# Shaping a minibinder for an SRPBCC family protein

An arginine on one of the target's strands stands out in this site, offering hydrogen bonds to a binder's backbone amid many nonpolar side chains. The target is an SRPBCC family protein from Alphaproteobacteria, and the design is a 73-residue minibinder.

Target sequence: MIYHEHTRSIDATPEEVWSVLGRFMHIDEFAPEVKSVDALTDGADGRGSKRRCHFENGTSLVEEVIDWQANRGYTVRLSEMAAMPLREANAGIAIEPLARGRSKVRRGMQYRVKYGPLG

Starting binder: MSRKEKILEKMVEIVMSDDDDAYEKLKEIVEEVKDDDDEEFKEIVENFYENGVHVVPPAYSGTLEALFAIFNR

Predicted starting complex, target first:
């Protein structure tokens, strides 16, 4: 299992960051690579929420929330990955408060690759 | 881990590294495997090169840069 992460300081409180990030079904409104989102589940966002994200090249993938902590982040399980040869993949983002109303925001991804059609 | 799995892991690591020469490195791998006898493997590599760079999972992708742009000056 391979893991990658990246961190950045943001001049906003965790609640302010979450006011954007927590809009799970609306990631296409602020993530530049996402063309559109299909909400695959109804109701309040949280564990079990699913979105299909469409990219400009016509491919898509599904993200399902497997951990959701308001004002602190979420983790998704990836599936239906048309372009990426991944067997198991999780991605997520975490918000840690810093002094003076700032936040440390960390994104991470872990995965295993595959080759050939499996299944 | 098989050779083919190692090649795919290398390709994914190149994409995730955000280096300026990512496309050049990926192209070198595509060229290395284009004469491989395994047509299925070549199709996976080519599809990933053509499409995978643009489909980094949204929960990981440029969300940090977007958040930074929204909240920082």
């Amino acid at each position: 299992m391979i893991y990658h992460e990246h961190t950045r300081s943001i001049d906003a409180t965790p609640e302010e960051v979450w006011s954007v990030l927590g809009r799970f079904m609306h990631i296409d409104e602020f993530a530049p690579e996402v063309k559109s989102v299909d909400a695959l589940t109804d109701g309040a966002d949280g564990r079990g929420s699913k979105r299909r994200c469409h990219f400009e090249n016509g491919t898509s993938l599904v993200e399902e929330v497997i951990d959701w902590q308001a004002n602190r982040g979420y983790t998704v399980r990836l599936s239906e990955m048309a372009a990426m040869p991944l067997r198991e993949a999780n991605a997520g983002i975490a918000i840690e408060p810093l002094a003076r109303g700032r936040s440390k925001v960390r994104r991470g991804m872990q995965y295993r690759v595959k080759y050939g059609p499996l299944g | 881990m098989s050779r083919k799995e190692k090649i795919l892991e290398k390709m994914v690591e190149i994409v995730m590294s955000d280096d300026d020469d990512a496309y050049e490195k990926l192209k070198e791998i595509v060229e290395e495997v284009k004469d491989d006898d395994d047509e299925e493997f070549k199709e996976i590599v080519e599809n990933f090169y053509e499409n995978g760079v643009h489909v980094v999972p949204p929960a990981y992708s440029g969300t940090l840069e977007a958040l930074f742009a929204i909240f920082n000056r």

Every structure and outcome here is computed, with nothing measured in the laboratory.

At the start, the binder's first helix lies against target P85, V113 and Y115, while its third runs past target M84 and R107 toward I10 and V20. Each trial mutates the current lead, the best binder so far, and mutations are carried forward only if they improve on it.

## 1. What does V56M do in the third helix?

Result: Computed binding goes up sharply, and this becomes the current lead. Valine only grazes target F55, whereas methionine reaches target M84, L86 and M109. Its long, flexible side chain probably fills a nonpolar space beyond valine's reach, outweighing contacts lost nearby.

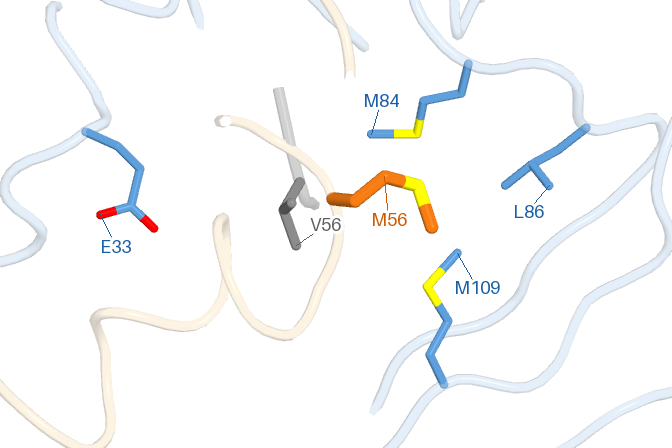
V56M near target M84, L86 and M109, with the old side chain gray, the new one orange and target residues blue. In every panel, a dashed line is a polar contact in that particular model; only those that persist from model to model count as bonds in the text.

## 2. How do the tryptophans of L64W + F71W fare?

Result: The pair comes out behind in the prediction. Position 64 keeps its partners on the target's strands, and 71 still meets target I10, V17 and V20. However, binder E65 loses its salt bridge to target R8, and binder L67 leaves target V17 and V20. The added bulk may displace these neighbors.

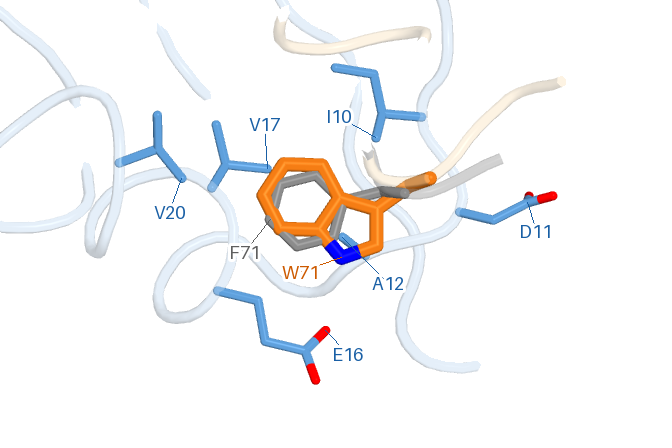
F71W beside target I10, A12, E16, V17 and V20.

## 3. What follows from E5Y + S61D?

Result: The calculation strongly disfavors it. In the first helix, tyrosine picks up target V113 as binder E9 loses it. Aspartate forms a salt bridge with target R107, which serine only brushed. These contacts do not explain the drop, though stripping water from the new charge could be costly.

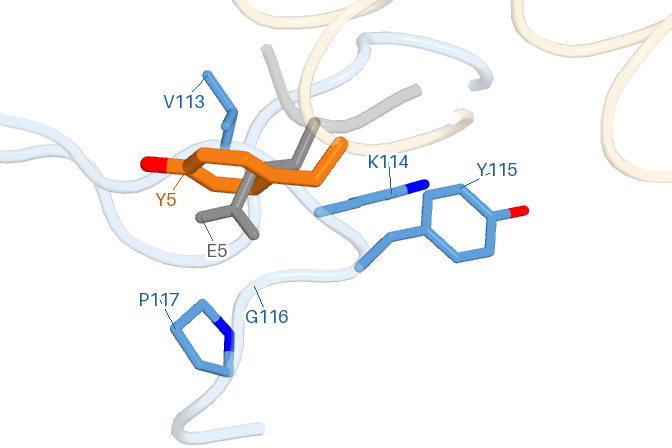
E5Y with target V113, Y115 and G116.

## 4. How does N47Y + L64I compare?

Result: The modelled interaction gets much weaker. Tyrosine gives up asparagine's hydrogen bond to the backbone of target A82 and only skims target M84. Isoleucine, branched closer to the backbone than leucine, loses target T7 and V105. Either loss could matter.

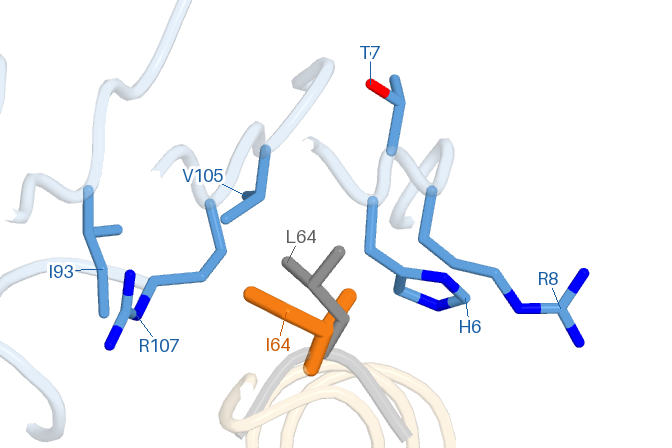
L64I among target H6, T7, R8, V105 and R107.

## 5. What happens with K4R + Y60W?

Result: Computed binding goes down. Arginine rests against target Y115 as lysine did. Tryptophan keeps target R107 but loses target F55 and the hydrogen bond to target E63. Losing tyrosine's hydroxyl is a plausible cause, although the mutations are not tested separately.

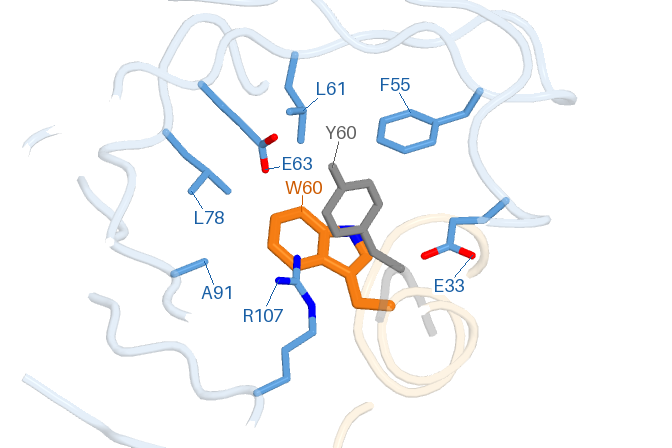
Y60W with target F55, E63 and R107.

## 6. Where does E13L + L67V land?

Result: It scores below the current lead in the prediction. Position 13 stays at the fringe of the interface. The shorter valine at 67 keeps target L21 and gains I10, but lets go of V17 and V20, suggesting that leucine's reach suits this target helix.

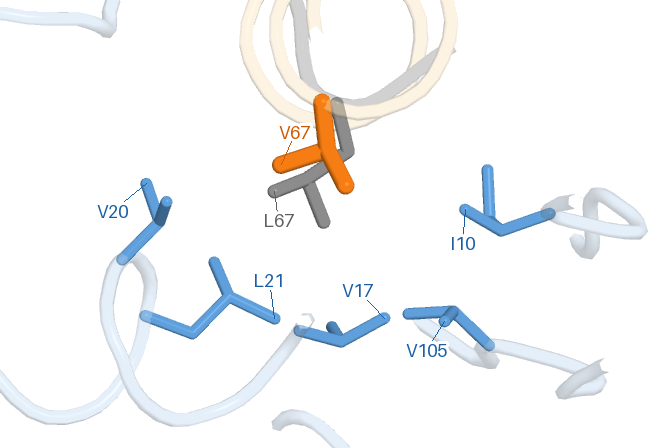
L67V near target I10, V17, V20 and L21.

## 7. What is the effect of M16F + M56V?

Result: The variant falls far behind in the prediction. Phenylalanine adds target M84 and Y111 to position 16's partners, but valine at 56 loses target L86 and M109 and hardly reaches M84. Since M56V reverses trial 1, it is the likely cause.

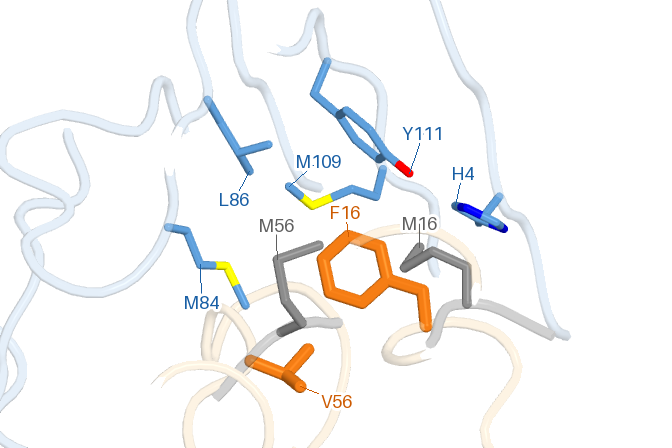
M16F + M56V with target H4, M84, L86, M109 and Y111.

## 8. What about M16Y alone?

Result: Computed binding is about the same, so methionine stays. Tyrosine keeps target H4 and trades target M109 for Y111, which also gains a hydrogen bond from binder E13. This first-helix position seems to accept either a flexible chain or a ring.

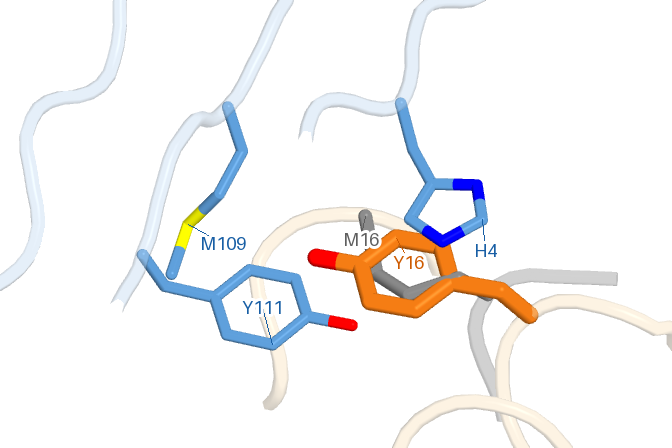
M16Y beside target H4, M109 and Y111.

## 9. How does E40R + V55F fare?

Result: It is heavily disfavored by the calculation. Arginine settles against target Y115, which glutamate scarcely met. The binder's new phenylalanine keeps target M84 but loses target F55, and first-helix contacts rearrange. The ring may fit poorly, though the charge reversal could also contribute.

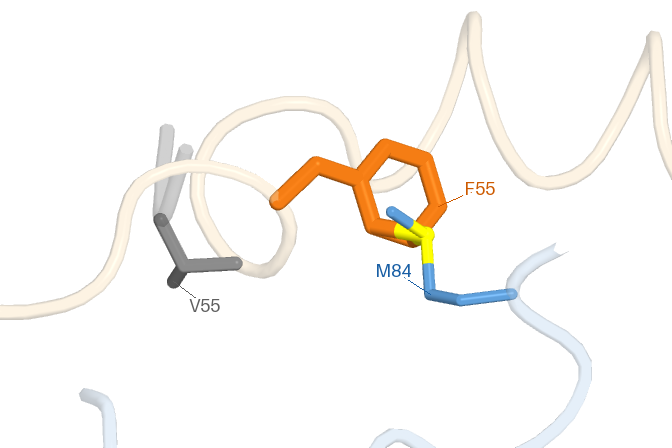
V55F near target M84, with the old binder laid onto the new pose.

## 10. What does E40Y do?

Result: Computed binding drops steeply. Tyrosine lies against target Y115 and G116, while binder E5 loses both and binder L8 loses target K114. A large side chain here appears to compete with the first helix for the same target loop.

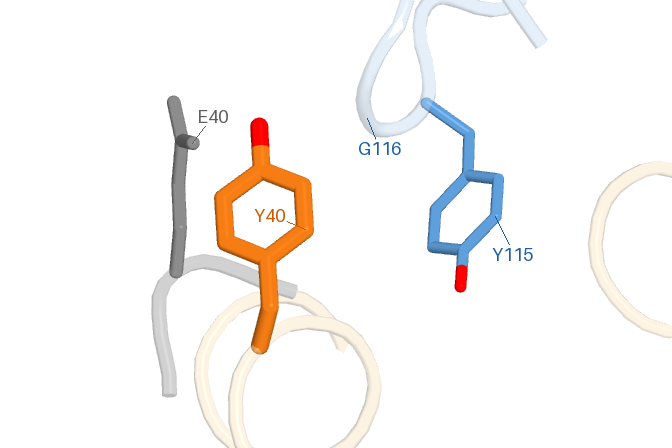
E40Y with target Y115 and G116.

## 11. How does Y60M compare?

Result: The prediction is roughly level, and tyrosine is retained. Methionine gives up target F55 and E63 but lies along target R107, G108 and M109, with its backbone hydrogen bonding to R107. The new contacts may offset the old, a compensation tryptophan lacked.

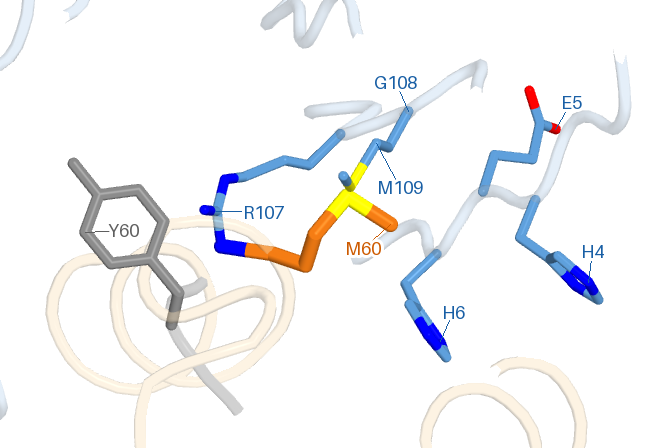
Y60M near target R107, G108 and M109, with the old binder overlaid on the new pose.

## 12. What follows from V55P + L64I?

Result: The modelled interaction weakens greatly. Proline keeps valine's partners, target F55 and M84, while isoleucine exchanges target T7 for R106 and binder F68 loses target I10. These modest shifts explain little. Proline lacks a backbone amide hydrogen and may distort this stretch of the binder.

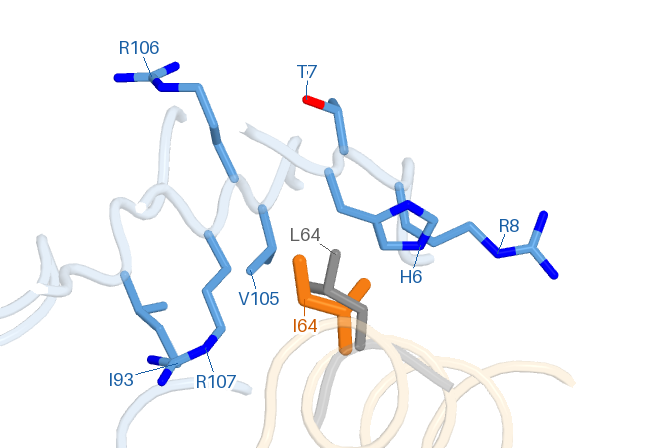
L64I among target H6, T7, R8, V105, R106 and R107.

## 13. What happens with L67S + F71W?

Result: It scores far below the current lead, and the prediction finds no reliable placement for the binder. In the lead, binder L67 and F71 share target V17 and V20. A small polar serine would plausibly undermine that nonpolar cluster, but the variant's contacts cannot be trusted.

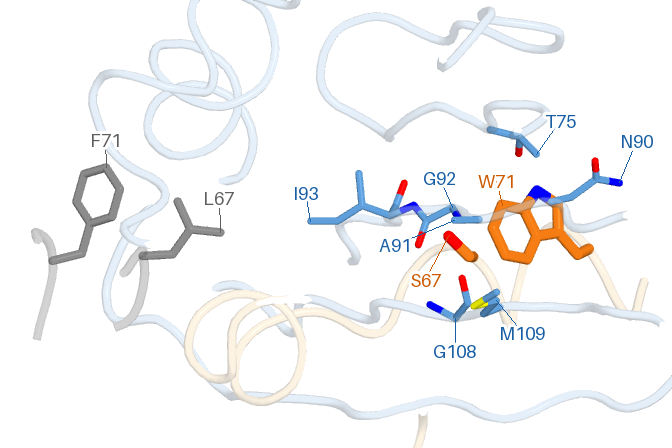
L67S + F71W laid onto the earlier design's pose, with target T75, A91, I93 and M109 drawn.

## 14. Where does M56L + I70K land?

Result: The pair is disfavored by the calculation. Lysine reaches target V20, whereas isoleucine only grazed target F30. Leucine at 56 loses target L86 and M109 and merely brushes M84 and Y111. As with valine, being nonpolar seems insufficient without methionine's reach, though lysine's share is unknown.

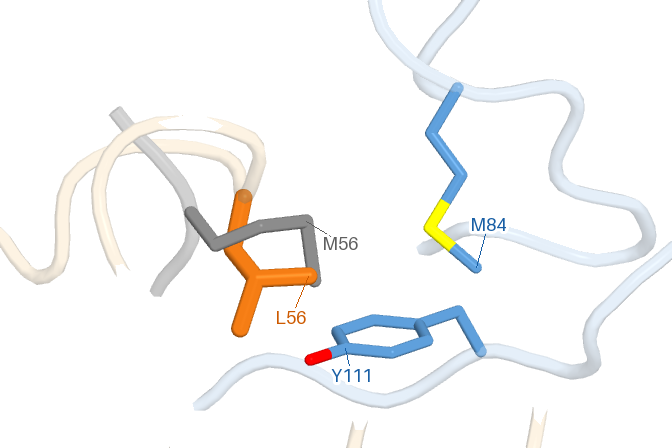
M56L near target M84 and Y111, with the old binder superimposed on the new pose.

## 15. What about V55P alone?

Result: Computed binding falls a long way. Proline keeps target F55, but both it and binder M56 lose target M84. This mutation is thus enough for a large predicted loss without L64I. A constrained backbone could explain both proline trials.

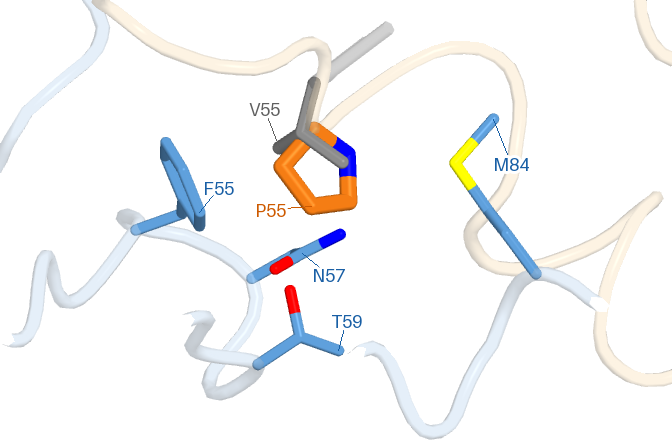
V55P with target F55, N57, T59 and M84.

## 16. What is the effect of P58Y + A59L?

Result: The pair comes out ahead in the prediction and becomes the current lead. In the previous lead, both positions had little contact with the target. Tyrosine now nestles among target I27, A31, E33, V34 and F55, hydrogen bonding to target R51 and E63. Leucine reaches target L78 and M109, and both new residues bond through their backbones to target R107. A polar-tipped ring seems suited to this mixed pocket, but neither mutation can be credited alone.

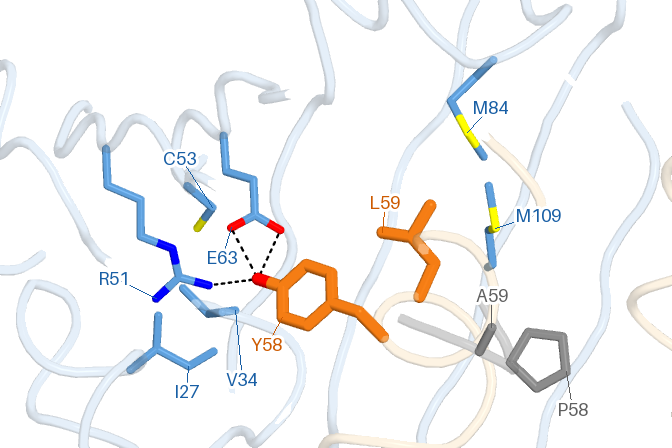
P58Y + A59L with target I27, V34, R51, E63 and M109, the old binder laid onto the new pose.

## 17. How does Y60D + E65I fare?

Result: The modelled interaction is essentially unchanged, and neither mutation is kept. Binder Y60 now sits against target H6, and aspartate likewise contacts and hydrogen bonds to it. Isoleucine forfeits the salt bridge to target R8, suggesting that this pairing is dispensable here.

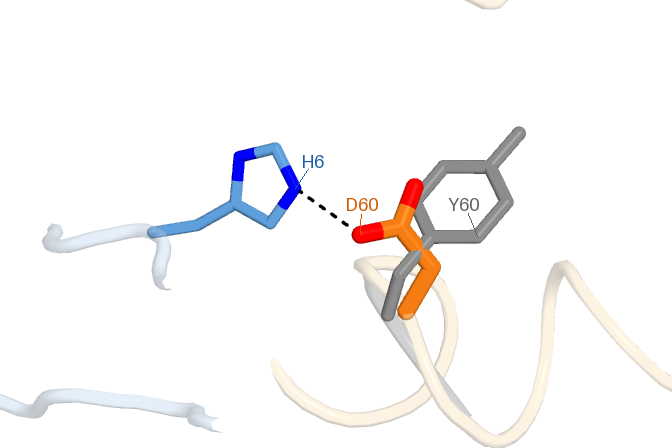
Y60D beside target H6.

## 18. What does V55Q + T63I do?

Result: The calculation favors it, making it the current lead. Glutamine keeps target F55 and M84, adds target L61, and hydrogen bonds to target T59 and the backbone of S60. Isoleucine retains threonine's contact with target F30 and adds target I93. Both the amide's polar partners and the extra nonpolar surface may contribute.

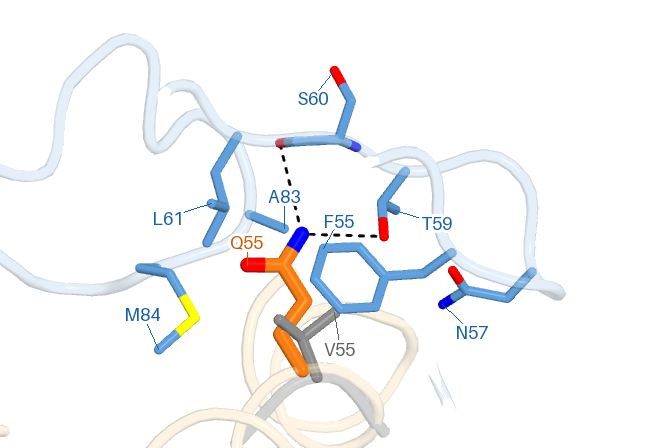
V55Q among target F55, T59, S60, L61 and M84.

## 19. How does R3Y + H54I compare?

Result: Computed binding goes down sharply. Position 3 has no stable target partner either way, and position 54 stays against target N57. Elsewhere, binder E5 loses target G116, and binder L8 and I44 lose target K114. The mutated residues' own contacts leave the drop unexplained.

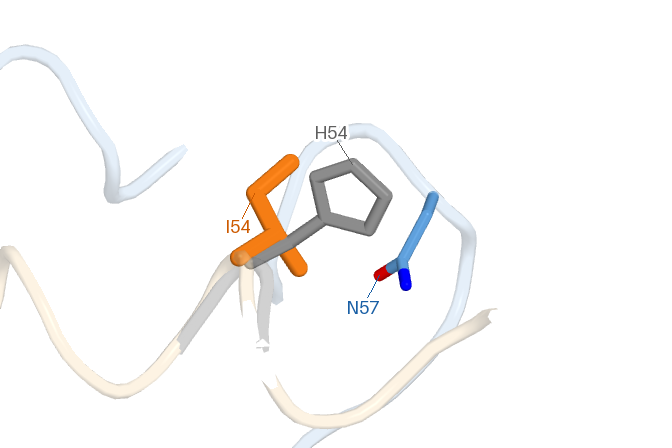
H54I beside target N57.

## The resulting design

The best design overall comes from trial 18 and carries V55Q + V56M + P58Y + A59L + T63I. It scores far above the start in the prediction, with a confidently modelled interface.

Final binder: MSRKEKILEKMVEIVMSDDDDAYEKLKEIVEEVKDDDDEEFKEIVENFYENGVHQMPYLYSGILEALFAIFNR

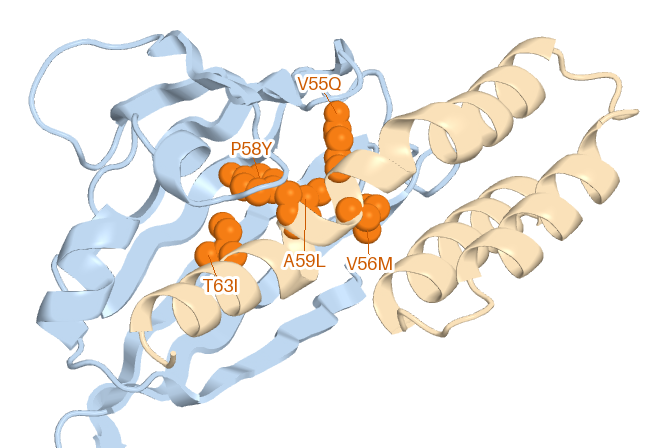
The whole final complex, with the target pale blue, the binder pale orange and side chains that differ from the start as orange spheres.

## What this target wants

The predictions favor a binder whose 55–59 stretch reaches well into the site. The clearest preference is for long, flexible methionine at 56, beside target M84. Tyrosine at 58, bonding to target R51 and E63, is favored together with leucine at 59. Hydrogen-bonding glutamine at 55 is likewise favored together with nonpolar isoleucine at 63.

On either side, the models favor keeping binder L64 against the target's strands, binder L67 and F71 against the helix bearing target V17, and binder E5, L8 and I44 around target Y115. Binder positions 16, 60 and 65 tolerate some substitutions.

The calculations argue against proline at 55, valine at 56 and tyrosine at 40. Paired mutations also caution against leucine at 56, smaller residues at 67 and tryptophans at 64 and 71. A new contact is worth weighing against whatever its neighbors lose.